Q: An aspartate sits among small and greasy residues on a helix of BlaI, a transcriptional regulator from Arachnia propionica. That surface is the site for a nanobody binder.

The target, possibly one domain of the protein: MMARGELERQVMVLLWRAGEPLTVADVQGLLIRDRDLAYTTVMTVLDRLAKKGLARRERRGRAWCYEPTDPQSVVLAREMAGLLRDVPAEVRDEALRLLSESLSLPSPTP

The starting nanobody, numbered sequentially along the chain: DVQLVESGGGLVQPGGSLRLSCAASESILRFSAMAWYRQGPGEQRELVAVIASGGLSSYADSVKGRFTISRDNAKNMVYLLMSNLRPEDTAVYYCNRVNAEPWGQGTQVTVSS

Modelled complex:
Amino acid sequence: MMARGELERQVMVLLWRAGEPLTVADVQGLLIRDRDLAYTTVMTVLDRLAKKGLARRERRGRAWCYEPTDPQSVVLAREMAGLLRDVPAEVRDEALRLLSESLSLPSPTP
Amino acid sequence: DVQLVESGGGLVQPGGSLRLSCAASESILRFSAMAWYRQGPGEQRELVAVIASGGLSSYADSVKGRFTISRDNAKNMVYLLMSNLRPEDTAVYYCNRVNAEPWGQGTQVTVSS
Repeated sequence: MMARGELERQVMVLLWRAGEPLTVADVQGLLIRDRDLAYTTVMTVLDRLAKKGLARRERRGRAWCYEPTDPQSVVLAREMAGLLRDVPAEVRDEALRLLSESLSLPSPTP
Repeated sequence: DVQLVESGGGLVQPGGSLRLSCAASESILRFSAMAWYRQGPGEQRELVAVIASGGLSSYADSVKGRFTISRDNAKNMVYLLMSNLRPEDTAVYYCNRVNAEPWGQGTQVTVSS
């Protein structure tokens, strides 16, 4: 059985890549390599993501559909900002420079 | 009610190819992930491939690298291109939304020398 945090990550990746809202059954099917996942397990994960504000759900006919609340870039930026929240500015700026170098990207400038 | 019509099955020799087609109503395809399932003689129906409305796909290990699921939303079609077919792929193939009922009649694929 996959670890809870890893399953949540995989589900969010599916939601971002899908391009349209997905039902619990859709997500269950798309995780075909983890065929032992129960419908209720997938539903619990999706509901947890919704409670965290990472996904939202809406009714389409008789089924609930889920989609990301924000684009992946926004979520990643928010998580990175959280990691840097209580870090001195000079440490933060050097970390961002090093990150840009490791990804072969231009360094951010003010 | 939902209408699903599978077609394209037939008799093929091992190593051969077939393309299955699934005609579905616009209301199904607009918001639904679609899947191909198969049921061999004396076996339970198994999920073969899934494609989300946006095109993201996933495959059972037994068919990965040999089968390709695709969709054409403008034509309300889902396809399964099957290549390098083996006798073990012999089954009735069904198209549907993931975990939905009812099932269509399916299309028979028989791989035999």

What kind of evidence is there?

A: Structures and outcomes alike are computed from modelled interfaces, and nothing is measured. Each design is compared with its parent, the best one so far. The starting nanobody has no reliable placement on the target.

Q: What does S32G do in the binder's CDR1?

A: It ranks better and becomes the parent. The nanobody now settles on the target, with G32 grazing target E20. So faint a contact explains little, but glycine may give the loop room or flexibility.

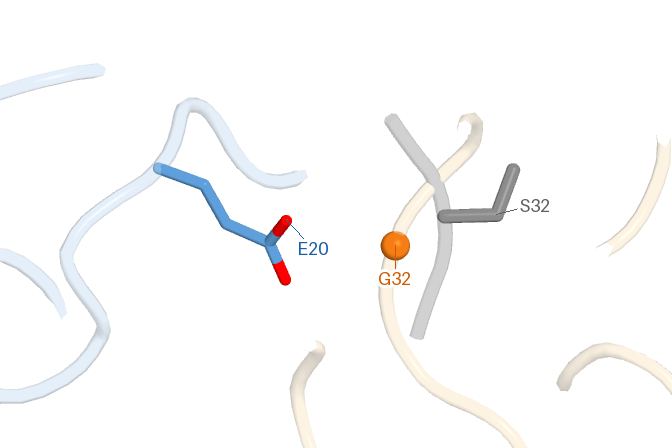
S32G near target E20, with the old side chain gray, the new one orange and target residues blue. Each close-up shows one of several predicted models, with close polar atoms joined by dashes; the discussion ignores those that don't recur across predictions.

Q: What about G54R in CDR2, with V98P and N99R in CDR3?

A: The trio ranks better and is carried forward. G54 only brushed target A18, whereas R54 lies against the target's G19–E20 loop, hydrogen-bonding to the G19 backbone and, through its own backbone, to E20. P98 loosens contact with target A25, and R99 leaves A25 for Q28 and Y39. Binder L56 also meets target A18. No single change can take the credit.

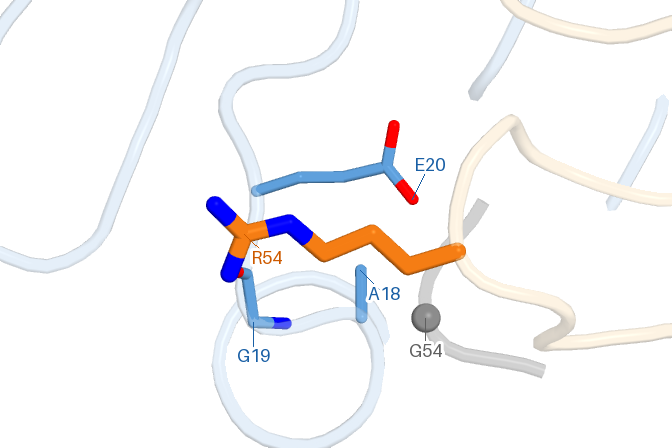
G54R with target A18, G19 and E20.

Q: And R99T?

A: That ranks worse. Threonine keeps target Q28 but loses Y39, perhaps for lack of reach. The pose shifts, and binder A33, L47 and V50 lose their packing against target D26, I32 and G29 respectively, while other contacts form.

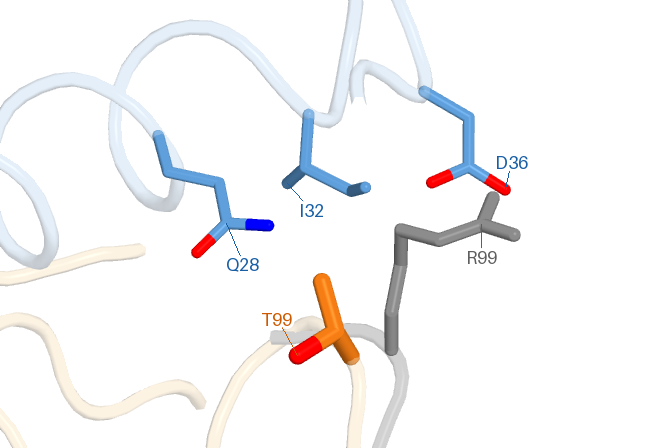
R99T with target Q28, I32 and D36, the old binder laid onto the new pose.

Q: How does P98S fare?

A: Worse than the parent. A light touch on target A25 gives way to light touches on Q28 and I32, and the surrounding contacts rearrange as with R99T. Proline's rigid ring may matter mainly for shaping CDR3.

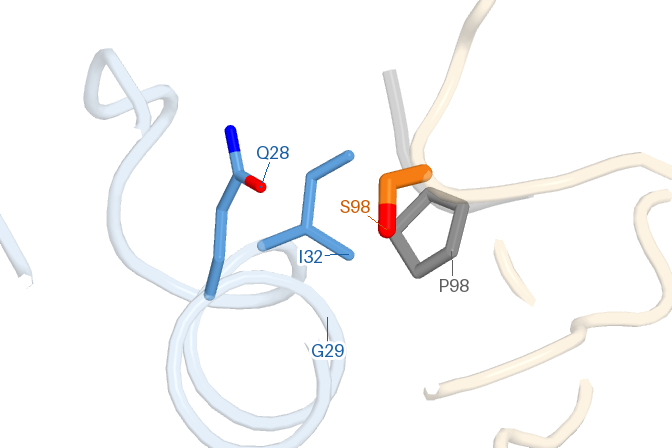
P98S with target Q28, G29 and I32, the old binder laid onto the new pose.

Q: Suppose A33N in CDR1 comes with R99Q?

A: The pair ranks far worse, with no dependable pose. In the parent, A33 nestles against the target's helical aspartate, D26, and hydrogen-bonds to it through the backbone. Asparagine might crowd that spot, but R99's contacts are also at stake, so the blame is unclear.

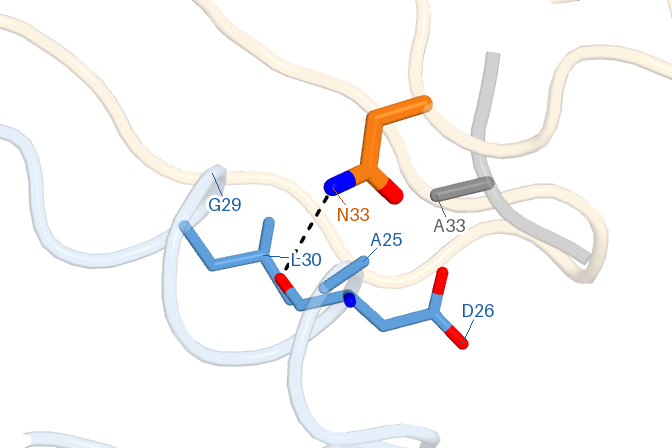
A33N with target A25, D26, G29 and L30.

Q: What about going back to asparagine with R99N?

A: It ranks far worse. R99 rested on target Q28 and Y39, and now the binder cannot be placed reliably. Asparagine was tolerated before positions 54 and 98 changed, so its effect seems to depend on them.

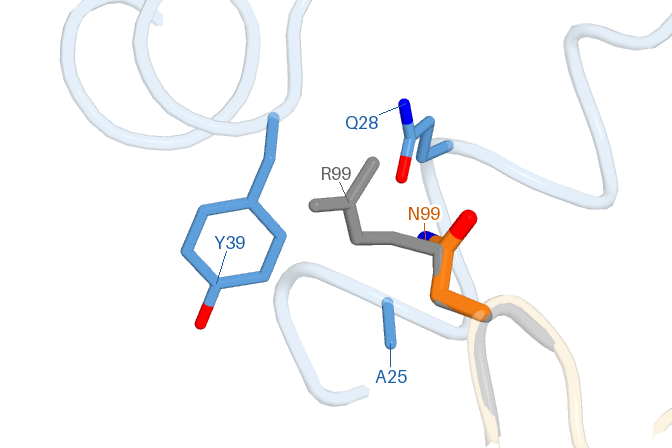
R99N with target A25, Q28 and Y39, the variant laid onto the earlier pose.

Q: And R99H?

A: This also ranks far worse, leaving the pose uncertain. Histidine's short, usually neutral side chain may be unable to replace arginine along target Q28 and Y39.

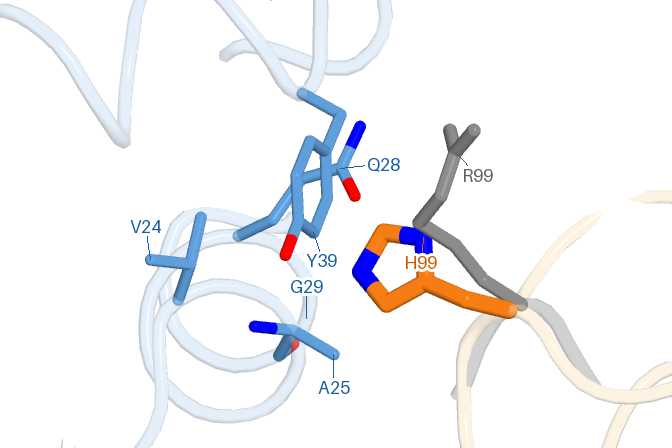
R99H with target V24, A25, Q28, G29 and Y39, the variant laid onto the earlier pose.

Q: What does S58L do in CDR2?

A: The ranking is about level, so the parent stays. S58 hydrogen-bonds to the backbone of target L30 and touches L30 and I32. Leucine keeps only the L30 packing, and the pose shifts, moving binder S53's backbone hydrogen bond from target E20 to D26. Gains and losses may cancel.

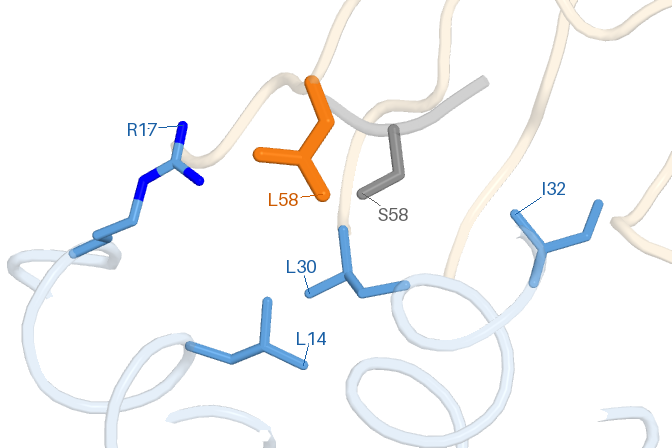
S58L with target L14, R17, L30 and I32.

Q: What happens with G32L?

A: The design ranks far worse and has no trustworthy pose. G32 skims target D26 in the parent. Together with the serine result, this suggests little room for a side chain, or a backbone shape that favors glycine.

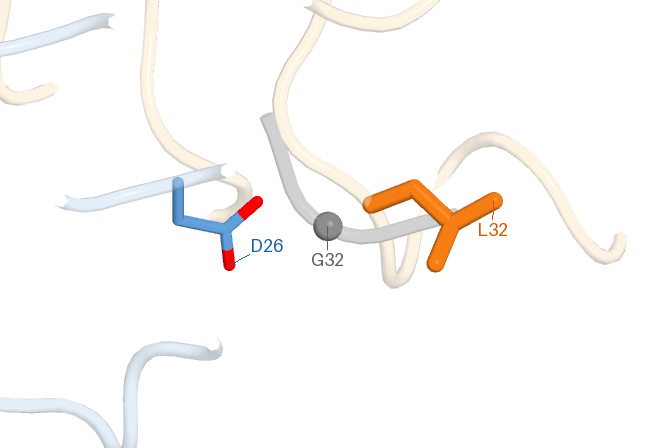
G32L with target D26, the variant laid onto the earlier pose.

Q: And S58K?

A: Far worse, with no convincing placement. Serine's hydrogen bond and packing give way to a long, charged side chain, probably a poor match for the target's greasy L30 and I32.

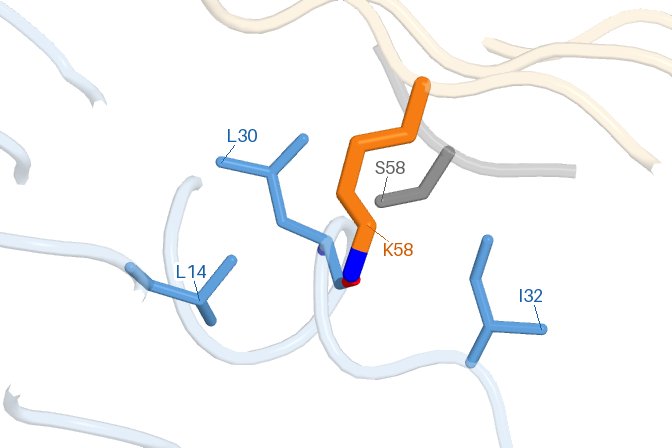
S58K with target L14, L30 and I32.

Q: How about S53R in CDR2?

A: It ranks better, giving a new parent. The backbone hydrogen bond to target E20 remains, while serine's side-chain bond to it goes. A positive charge near that glutamate could help, but the contacts at this stage don't explain the gain.

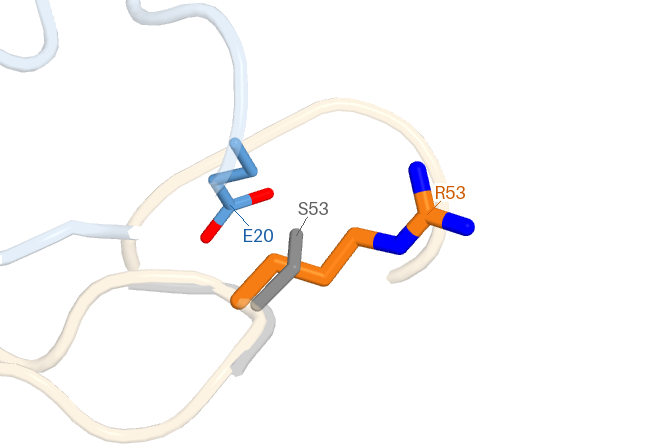
S53R with target E20.

Q: What does G32L do on this parent?

A: Again it ranks far worse. Glycine's slight contact with target D26 gives way to an unresolved pose, so R53 does not rescue leucine here.

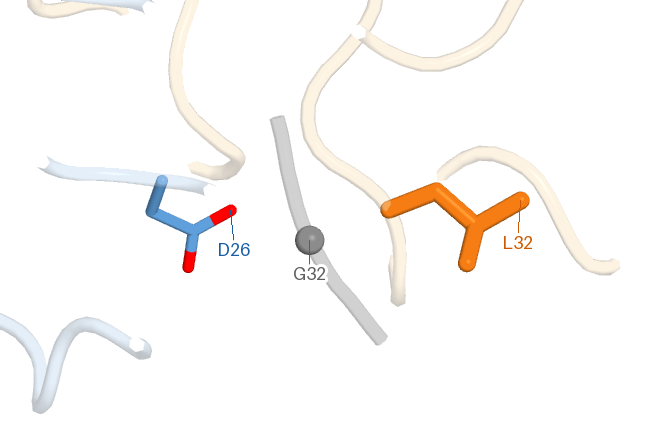
G32L with target D26.

Q: Take R53K, S58Y and Y59F together, all in CDR2.

A: They rank far worse, and the placement becomes unreliable. In the parent, R53's backbone bonds to target E20, S58 sits on L30 and I32, and Y59 grazes I32. A bulky tyrosine at 58 could crowd the helix, but the changes cannot be separated.

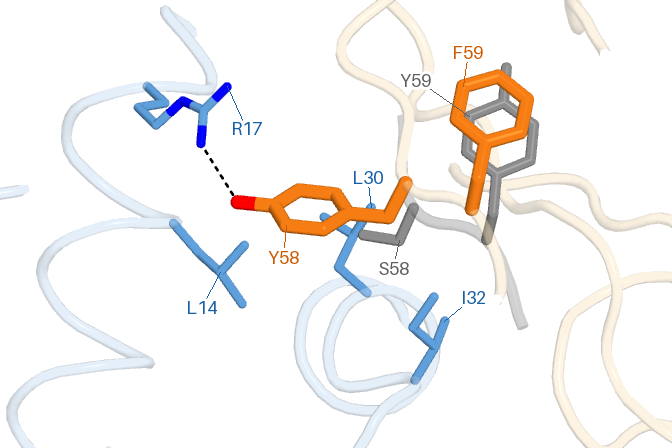
S58Y and Y59F with target L14, R17, L30 and I32.

Q: And R54N with P98A?

A: This combination ranks far worse, without a credible pose. It removes both the arginine that holds target G19 and E20 and the proline that brushes A25 and G29. Either loss could be responsible.

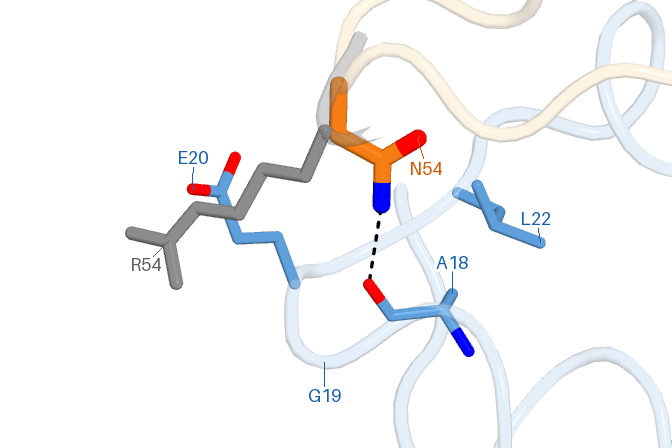
R54N with target A18, G19, E20 and L22.

Q: What does S58A do?

A: Alanine ranks better and is kept. It still touches target L30 and I32, so serine's hydrogen bond appears dispensable. Binder L47 gains target G29, P98 rests on A25, and R99 favors Y39 over Q28. Given the leucine and lysine results, this hydrophobic patch seems to suit something small and nonpolar.

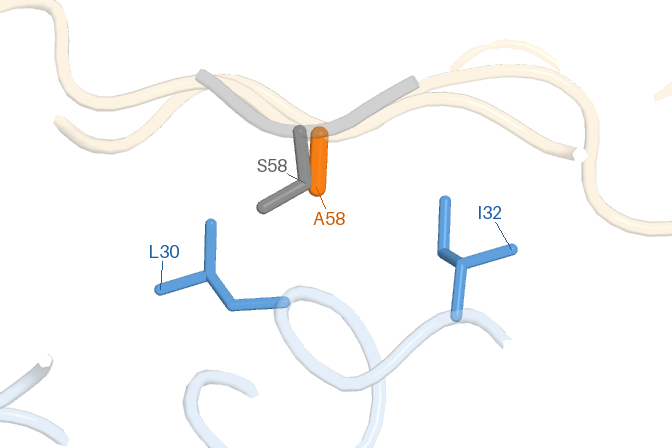
S58A with target L30 and I32.

Q: What about F31A in CDR1 with R99Y?

A: Together they rank better and are adopted. F31 had no consistent contact, while A31 just reaches target R60. Y99 lies against target Q28, where R99 touched Y39. Binder R97 gains a salt bridge to target D26, though R53 comes near the like-charged target R60, and V50 and P98 lose packing on target I32 and A25. The salt bridge may account for the gain, but neither change is tested alone.

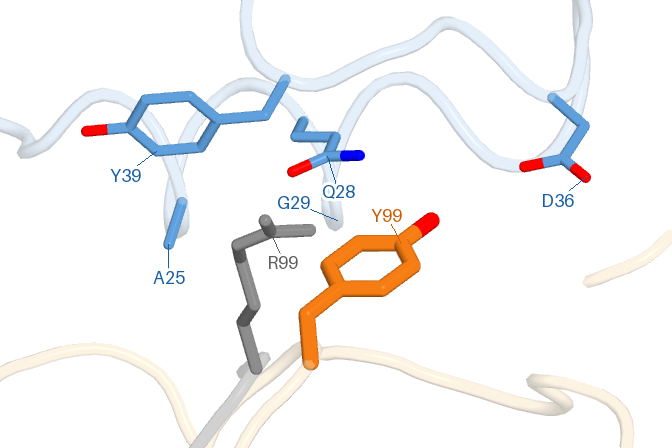
R99Y with target A25, Q28, G29, D36 and Y39.

Q: Which design is best overall?

A: That last one, which ranks far better than the start and has a confidently predicted interface. It carries F31A, S32G, S53R, G54R, S58A, V98P and R99Y, the last replacing the original N99.

Its sequence: DVQLVESGGGLVQPGGSLRLSCAASESILRAGAMAWYRQGPGEQRELVAVIARRGLSAYADSVKGRFTISRDNAKNMVYLLMSNLRPEDTAVYYCNRPYAEPWGQGTQVTVSS

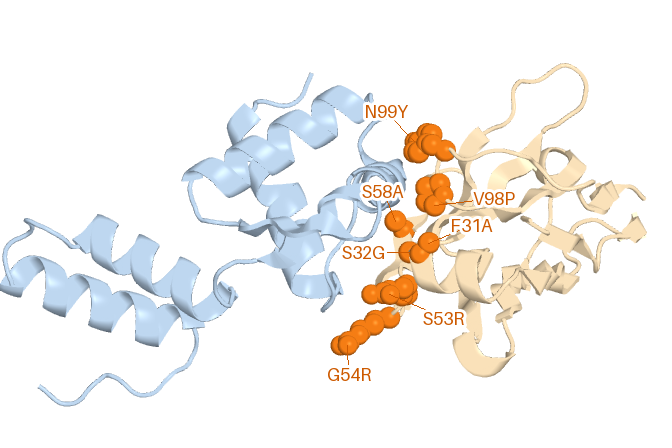
The final complex, target pale blue and binder pale orange, with side chains that differ from the start as orange spheres.

Q: What does this target want from a binder?

A: The predictions favor polar partners for its acidic residues. Target D26 takes a backbone hydrogen bond from binder A33 and a salt bridge from R97. The G19–E20 loop takes hydrogen bonds from binder R53 and R54, with R53 also forming a salt bridge to E20. Binder D61 pairs with target R33.

They also favor nonpolar cover for the helices. Binder L47, V50, A58 and A60 spread over target G29, L30 and I32, while L56 meets L14, R17, A18 and L30. Glycine suits binder position 32, alanine 58 and proline 98. At 99, arginine or, alongside A31, tyrosine does best near target Q28.

The predictions argue against leucine at 32, lysine at 58, serine at 98, and threonine, asparagine or histidine replacing R99. Extra positive charge calls for care, since binder R53 and K64 already lie close to target R60 and R33 respectively.